The target was methylglyoxal synthase from Rhizobium etli.

Target sequence: MAGSKCLALIAHDQKKDDMAAFARANQELLSRWKIVATGTTGGRVLDAAPDLDVTRLKSGPLGGDQQIGALISTGEVDALIFFVDPLTPMPHDVDVKALMRLAIVYDIPMALNHATAIKLLPTLEA

Starting antibody Fv, with VH and VL each numbered sequentially: VH: QITLKESGPTLVKPTQTLTLTCTFSGFSLADNQENFSWIRQPPGKALEWLALIGYLDFNSNNPSLKSRLTVTKDTSKNQVVLTMTNMDPVDTATYYCARIDLDDSLDYWGQGTLVTVSS VL: DIQMTQSPSSLSTSVGDRVTITCRASQGIYSNLAWYQQKPGKAPKLLIYEASRLQSGVASRFSGSGSGTDFTFTISSLQPEDVATYFCQQHDDESYTFGQGTKLEIK

Predicted starting complex, target first:
């Protein structure tokens, strides 16, 4: 399949530093991707790895999760890495379930934590 | 370059309805998914958030003013409009519109417009 | 709504001094806090976002720190042009509340 592959990056507030560290540590692999990310997560990723091809969407509270969901449902996202914080659930609990359901329905690879993401990312073809 | 400019009446009588318009340059509301906020500042006092008008037309109004506020978009004129009913002298303030950036901060502000409410 | 309590309300100090302003949230807001500078007769200007990140074009003498409920804004070496009122603002939800402000003056 010709063309660029798209990877979605999302992190809850307590996981944004972890996502930034993940992006810095894996920037060679990530450089092969077009990346879409929710606003603040995308900003942290660009701070840590400025050369990545990141398109920043809205923040989660202001509709970024809905933007990611739309891209998944139209086949424009090929993999999802979403660092979930289960310990301090916020108004975004529904957003987690909605995005997981869409990733399942459209059968895209998904990681919900760092341990899975470091195993998943090397196996994906951009 | 993105600019925002507030316009509307500078003097309003008590009980009247205030309508303020924020006009954008450097981008199109019809083509962009931008979020905006209205903020006011009474002379010499703190900033007070009034309302958001967000992507996909969701709104959030300051609860203390909620029944008095309406915020709408007019994409044909590239404008966001604030309507505030039953004005009172305590509502005398400089009114600002501002863009909400992707980090949820207010990165572009209009110059502000002073609205005086008095007889 | 999340209430933001800012202190001190005013501060007078000398050029070159370190300035510290604090802001406390009524509940945890993670790092969802911004700092603004407002000079007399002008609109506020964004200085710090995400509690600690410097906005583009802002001098490096400005910094922010903190997370959760307690936040600090610092000017490492006060300059004459820094005379202004400074505001914190939370953006953890759609309610976007501001602190009361700190008026900074030079002795």
């Amino acid at each position: 399949m010709a063309g660029s592959k798209c990877l979605a990056l999302i992190a809850h507030d307590q996981k944004k530093d972890d996502m930034a560290a993940f992006a810095r540590a894996n920037q060679e692999l990530l450089s092969r991707w077009k990346i879409v990310a929710t606003g603040t997560t995308g900003g942290r990723v660009l701070d840590a790895a400025p050369d990545l091809d990141v398109t920043r969407l809205k923040s989660g509270p202001l509709g970024g999760d809905q933007q990611i969901g739309a891209l998944i449902s139209t086949g424009e996202v090929d993999a999802l890495i979403f660092f979930v914080d289960p310990l301090t659930p916020m108004p975004h609990d529904v957003d987690v379930k909605a995005l997981m359901r869409l990733a399942i329905v459209y059968d895209i690879p998904m990681a919900l934590n760092h341990a899975t993401a470091i195993k998943l990312l090397p196996t994906l073809e951009a | 370059q993105i600019t925002l400019k507030e316009s509307g009446p500078t003097l309003v009588k008590p009980t009247q309805t205030l309508t303020l318009t924020c006009t954008f340059s450097g981008f199109s509301l019809a083509d962009n998914q931008e979020n905006f906020s209205w903020i006011r500042q009474p002379p010499g006092k703190a900033l007070e958030w009034l309302a958001l008008i967000g992507y996909l037309d969701f709104n959030s109004n300051n609860p203390s003013l909620k029944s008095r506020l309406t915020v709408t978009k007019d994409t044909s004129k590239n404008q966001v409009v604030l309507t505030m009913t039953n004005m009172d002298p305590v509502d005398t303030a400089t009114y600002y519109c501002a863009r909400i950036d992707l980090d949820d901060s207010l990165d572009y502000w209009g110059q502000g417009t002073l609205v005086t409410v008095s007889s | 709504d999340i209430q933001m309590t800012q202190s001190p309300s005013s501060l007078s100090t000398s050029v070159g001094d370190r300035v510290t302003i604090t802001c406390r949230a009524s509940q945890g807001i993670y790092s969802n806090l911004a700092w603004y500078q407002q000079k007399p007769g002008k609109a506020p200007k964004l200085l710090i976002y995400e509690a600690s990140r410097l906005q583009s074009g802002v001098a490096s003498r400005f910094s922010g720190s903190g997370s959760g409920t307690d936040f600090t804004f610092t000017i490492s070496s006060l300059q004459p042009e820094d005379v202004a009122t400074y505001f914190c603002q939370q953006h953890d939800d759609e309610s976007y509340t501001f602190g009361q402000g700190t008026k900074l003056e030079i002795k």

All structures and binding effects described here were computed, not measured.

## Variant 1

VH D103Y removed a salt bridge to target R56, and VL Y30H replaced a ring lying against target D13 and Q14. What the pair did, basically, was reduce predicted binding sharply relative to the starting design, the first reference. The Fv could not be placed reliably. The lost charge pair was a plausible cause, though this variant did not separate the mutations.

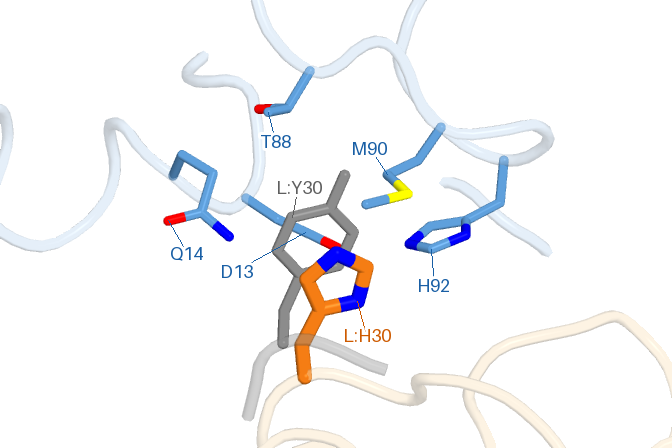
VL Y30H near target D13, Q14 and H92, with the old side chain gray, the new one orange and target residues blue. Only one of the repeated predictions is pictured each time, with dashes for its possible hydrogen bonds; the discussion ignores those that don't recur across predictions.

## Variant 2

VH G54T added a side chain in CDR-H2, where glycine had made no lasting target contact. Modelled in complex with the target, the variant was seemingly a stronger binder and became the reference. VH T54 and L52 both met target L62, while VH F58 left it. VH N35 switched from packing against that leucine to hydrogen bonding with its backbone. Threonine probably filled space beside this hydrophobic loop residue.

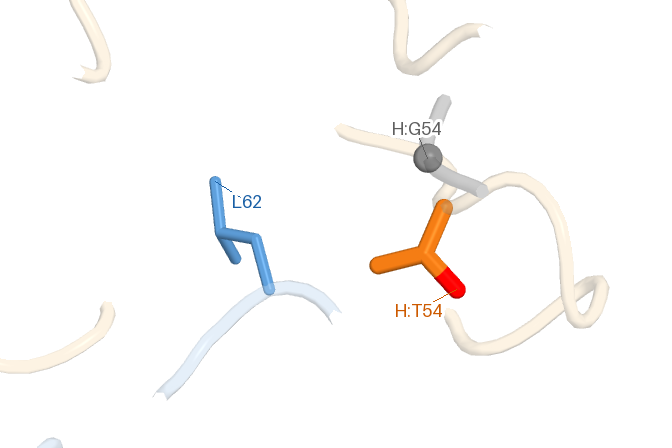
VH G54T beside target L62.

## Variant 3

VH L52M altered a contact with target L62, VL R53E reversed a charge paired with target D47 and close to R44, and VL D92E lengthened an acid near target D13. The variant showed much poorer predicted binding, with no dependable placement. An acid facing target D47 may have been repelled, but no mutation was isolated.

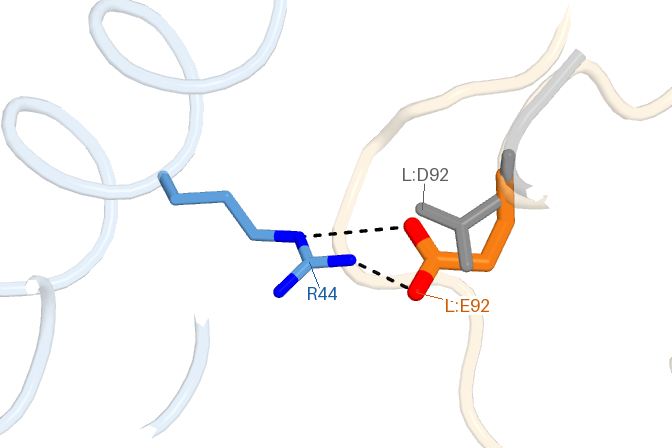
VL D92E near target R44, with the old binder superimposed on the new pose.

## Variant 4

VH Q33L and N35D changed CDR-H1. The glutamine had hydrogen bonded to target Q67 and, through its backbone, K58; the asparagine had bonded to the target L62 backbone. Together they reduced predicted binding. VH L33 kept only the backbone bond. VH D35 formed a salt bridge to target K58, but VH E34 lost its own, so the new charge pair apparently just replaced an old one while hydrogen bonds were given up.

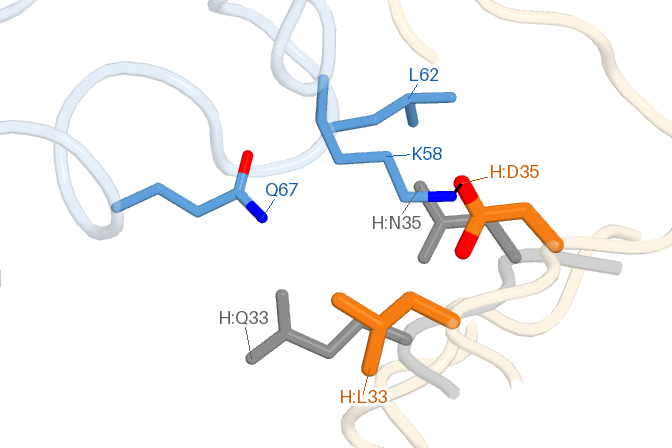
VH Q33L and N35D with target K58, L62 and Q67.

## Variant 5

VH L56Q put an amide in place of a CDR-H2 leucine resting on target Q66. In the model, the variant was seemingly no different as a binder and was not kept. VH Q56 retained the contact and added a hydrogen bond, whose benefit may have been offset by the cost of shedding water.

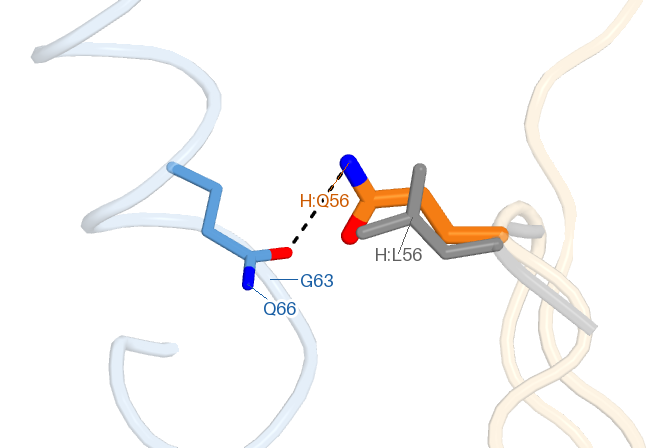
VH L56Q with target G63 and Q66.

## Variant 6

VH D104N neutralized a CDR-H3 residue that hydrogen bonded to target S59 and touched L62. VL E50Y replaced an acid lying against target T40. The variant showed far poorer computed binding. No trustworthy complex emerged, so lost charge and added bulk both remained possible causes.

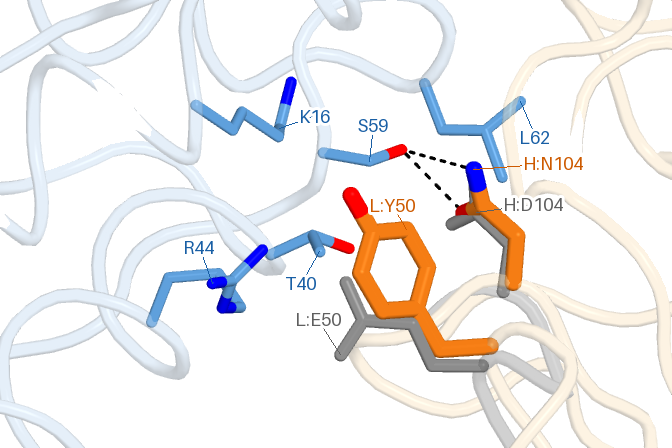
VL E50Y and VH D104N with target T40, R44, S59 and L62.

## Variant 7

VH N35F alone replaced the amide bonded to the target L62 backbone. Its predicted effect was a large drop in binding, and the position of the Fv became uncertain. Phenylalanine could not supply that hydrogen bond and was probably too bulky so close to the loop.

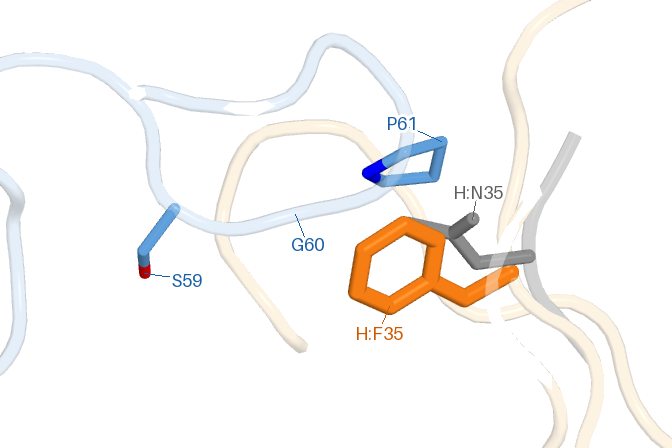
VH N35F near target S59, G60 and P61, with the old binder overlaid on the new pose.

## Variant 8

VH Q33V, S60Y and D104N came together. VH Q33 had bonded to target K58 and Q67, VH S60 had no regular partner, and VH D104 had contacted target S59 and L62. As modelled, this was probably a weaker binder. VH V33 packed against target K58 but lost Q67, and VH N104 kept target S59 but lost L62. VH Y60 reached target L62 and the P61 backbone, perhaps without making up for those losses.

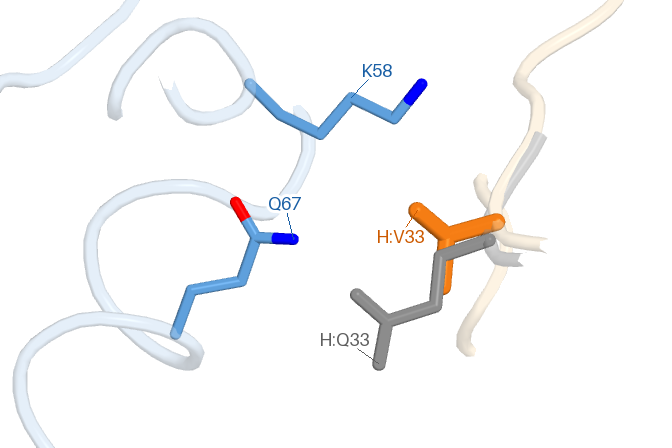
VH Q33V with target K58 and Q67.

## Variant 9

VH E34Q removed the charge paired with target K58, and VH T54M lengthened a side chain touching target L62. The variant showed much poorer predicted binding and gave no reliable geometry. The missing salt bridge, a poor methionine fit or both could have been responsible.

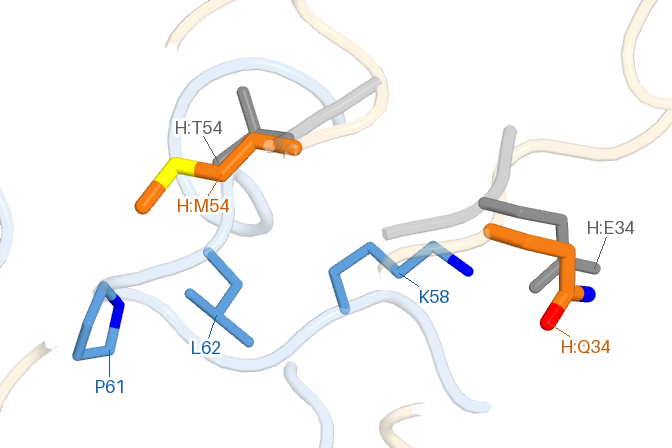
VH T54M and E34Q with target K58, P61 and L62.

## Variant 10

VH F58E and S60Y in CDR-H2 and VL S31K in CDR-L1 changed residues without persistent target contacts. What they did was boost predicted binding greatly, and all three entered the reference. Neither new VH residue settled against the target, and VL K31 sat near the like-charged target R44. VL Y30 gained a hydrogen bond to that arginine and left target Q14. These contacts did not explain so large a gain, and no single mutation could be credited.

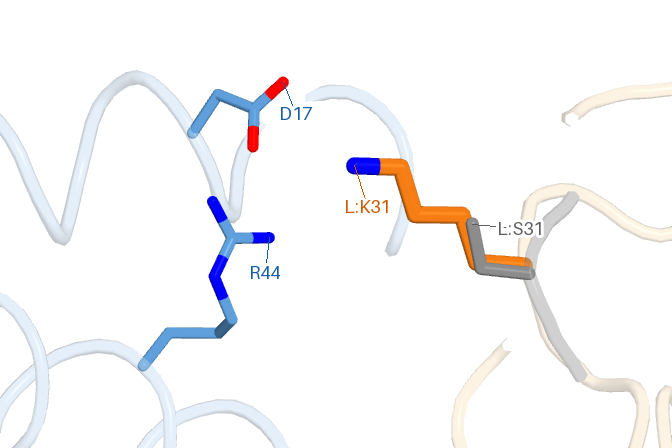
VL S31K with target D17 and R44.

## Variant 11

VH D103Q removed the salt bridge to target R56, while VL D93T changed a CDR-L3 residue touching target H92. Modelled with the target, the variant seemed a far weaker binder, with no well-defined arrangement. As in variant 1, the loss accompanied removal of VH D103, suggesting that its charge mattered, although it was never mutated alone.

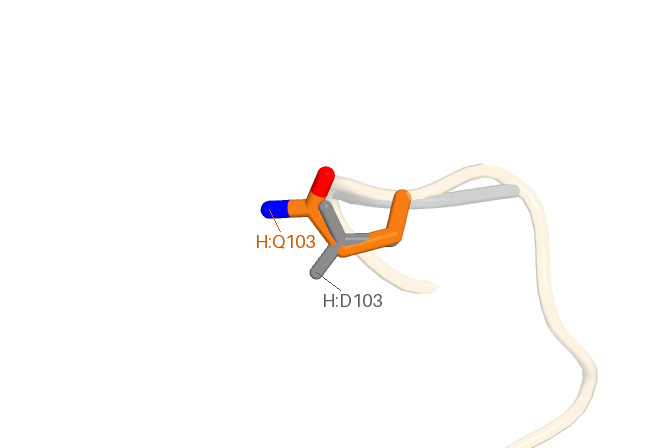
VH D103Q, with the old binder overlaid on the new pose and no target residue near enough to draw.

## Variant 12

VH N59T changed a CDR-H2 residue that had no stable target contact. The variant showed essentially unchanged predicted binding, and the reference stood. Threonine did not engage the target either, which probably explained the tolerance despite small contact shifts in VL.

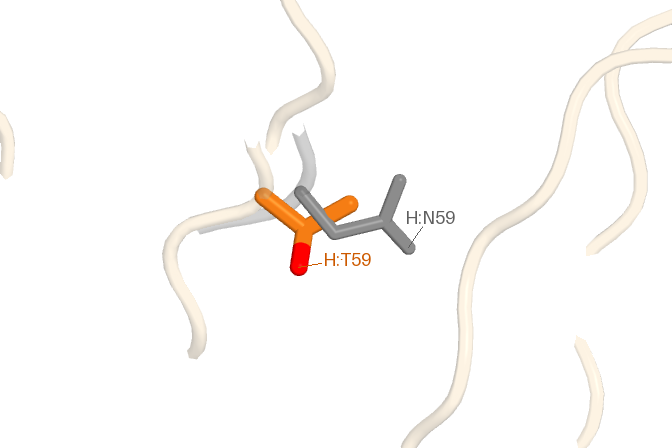
VH N59T, with no target residue close enough to show.

## Variant 13

VH L102E put an acid in place of the CDR-H3 leucine lying against target R56 and K58. The mutation cut predicted binding severely. Despite those basic neighbours, glutamate formed no salt bridge and only grazed the surface, while VH L52 and T54 lost target L62. Leucine had likely suited the site by covering the hydrocarbon stems of the arginine and lysine.

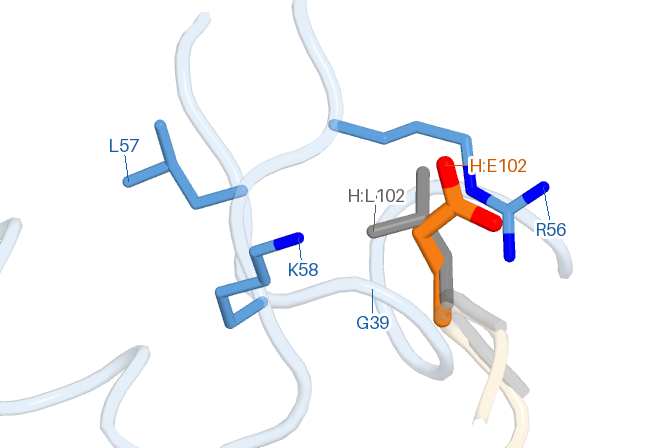
VH L102E with target G39, R56, L57 and K58.

## Variant 14

VH T54L and VL D93S changed contacts with target L62 and H92, respectively. VH Y55F removed the hydroxyl from a tyrosine that touched target K58, G63 and Q67 and bonded to the G63 backbone. The modelled variant was seemingly no different as a binder and was set aside. Each new residue kept its predecessor's packing, suggesting that this mattered more than the lost hydrogen bond.

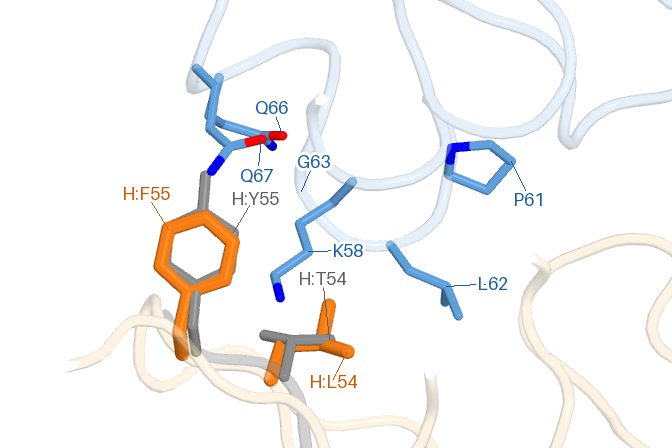
VH Y55F and T54L with target K58, L62, G63 and Q67.

## Variant 15

VL E94I replaced a CDR-L3 acid resting against target P61 and L62. The variant showed about the same computed binding and was not retained. Isoleucine kept both contacts and reached target H92, while VH T54 lost target L62. The position seemed to need no charge.

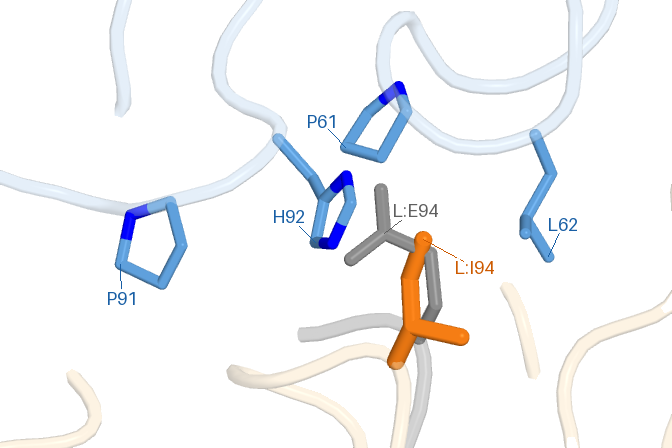
VL E94I with target P61, L62, P91 and H92.

## Variant 16

VL R53K exchanged the base paired with target D47, and VL Y96L replaced a ring that only brushed target L62. Together they greatly reduced predicted binding. VL K53 kept the salt bridge, but VL L96 had no consistent contact, and VH N35, T54 and L56 lost interactions with target L62 or Q66. The tyrosine may have supported the neighbouring VH loops, though neither mutation was isolated.

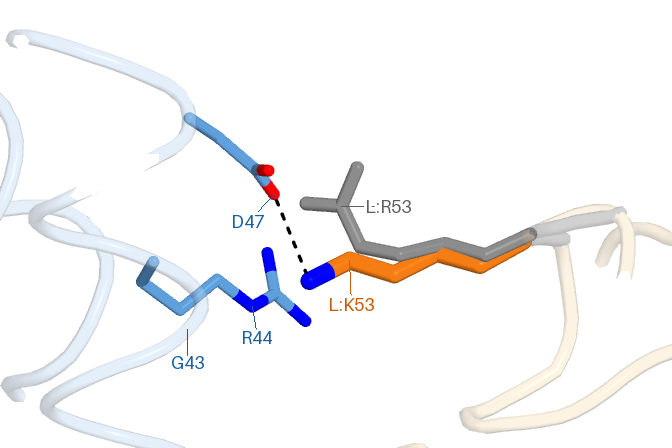
VL R53K with target G43, R44 and D47.

## Variant 17

VH Y55F again removed the hydroxyl near the target G63 backbone, this time alongside the non-contacting VH N59T. Modelled in complex, the variant was seemingly a slightly stronger binder, and both mutations were carried forward. VH F55 still lay against target K58, G63 and Q67, and VH T59 found no partner. Each mutation had appeared in a neutral variant, and the contacts did not account for the small gain.

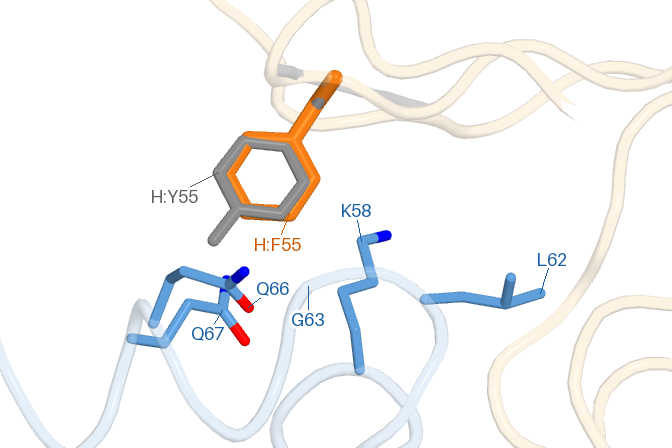
VH Y55F with target K58, G63 and Q67.

## Variant 18

VL Y30H, now alone, replaced a tyrosine that touched target D13 and hydrogen bonded to R44. The variant showed unchanged predicted binding and was not adopted. Histidine lost the bond but met target D13 and Q14, so a smaller ring apparently sufficed. This pointed to VH D103Y as the problem in variant 1, although the background differed.

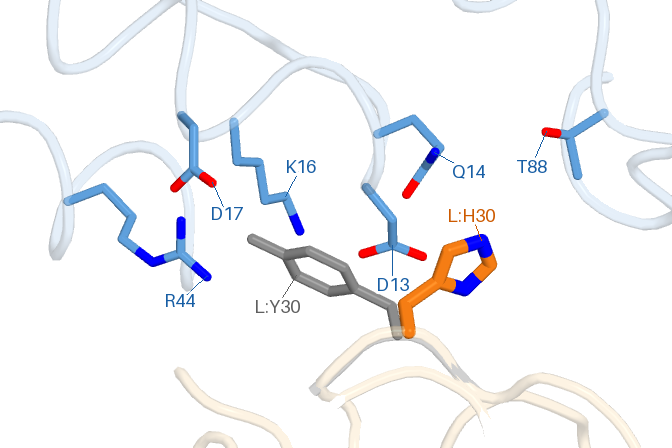
VL Y30H with target D13, Q14 and R44.

## Variant 19

VH Q33S, F55S and L102E changed three residues around target K58, which between them also contacted target R56, G63 and Q67. What they did was reduce predicted binding drastically, leaving no credible placement. VH L102E had been damaging alone, and the two serines probably stripped away further contact.

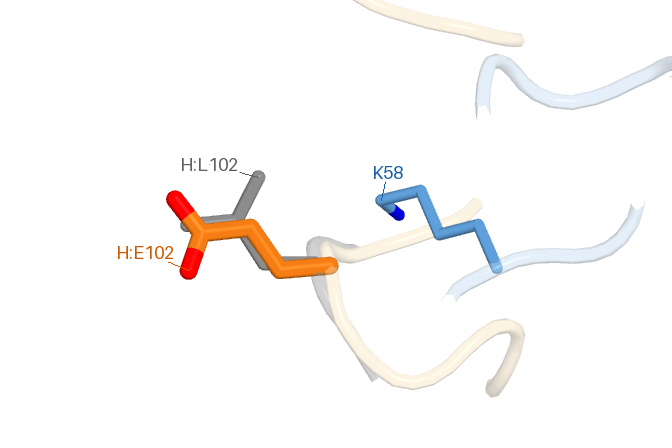
VH L102E near target K58, with the old binder superimposed on the new pose.

## Final design and target preferences

Variant 17 ranked highest, with predicted binding far better than the start. It carried VH G54T, Y55F, F58E, N59T and S60Y, plus VL S31K.

Final sequence: VH: QITLKESGPTLVKPTQTLTLTCTFSGFSLADNQENFSWIRQPPGKALEWLALITFLDETYNNPSLKSRLTVTKDTSKNQVVLTMTNMDPVDTATYYCARIDLDDSLDYWGQGTLVTVSS VL: DIQMTQSPSSLSTSVGDRVTITCRASQGIYKNLAWYQQKPGKAPKLLIYEASRLQSGVASRFSGSGSGTDFTFTISSLQPEDVATYFCQQHDDESYTFGQGTKLEIK

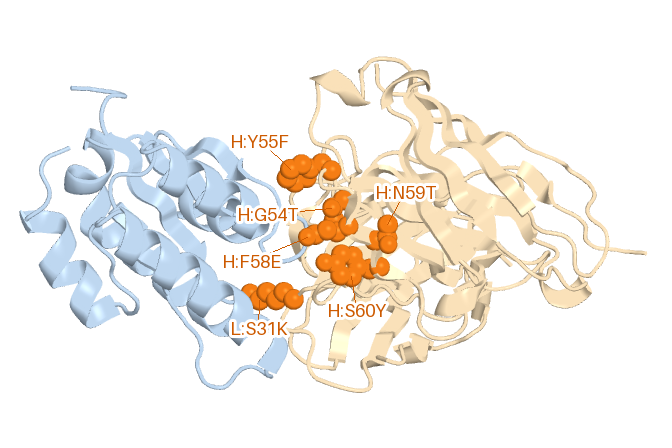
The whole final complex, with the target pale blue, the binder pale orange and side chains differing from the start as orange spheres.

The predictions favored surrounding target L62 with VH L52, I100 and a side chain at VH 54, where threonine beat glycine and leucine seemed tolerated. A small amide at VH 35 held the loop's backbone. Around target R56 and K58, they favored a hydrophobic leucine at VH 102 and an aromatic ring at VH 55, whose hydroxyl was dispensable.

Evidence from combined mutations also supported keeping the polar pairs: VH E34 with target K58, VH D103 with target R56, VH Q33 with target Q67, VH D104 with target S59, and VL R53 with target D47. VH E58, VH Y60 and VL K31 were favored as a set, for unclear reasons. VH 56 and 59 and VL 30 and 94 accepted the single substitutions tried.

The clearest things to avoid, by these predictions, were a bulky ring at VH 35 and an acid at VH 102, despite its basic surroundings. Removing the salt-bridging acids or replacing VL Y96 also appeared risky.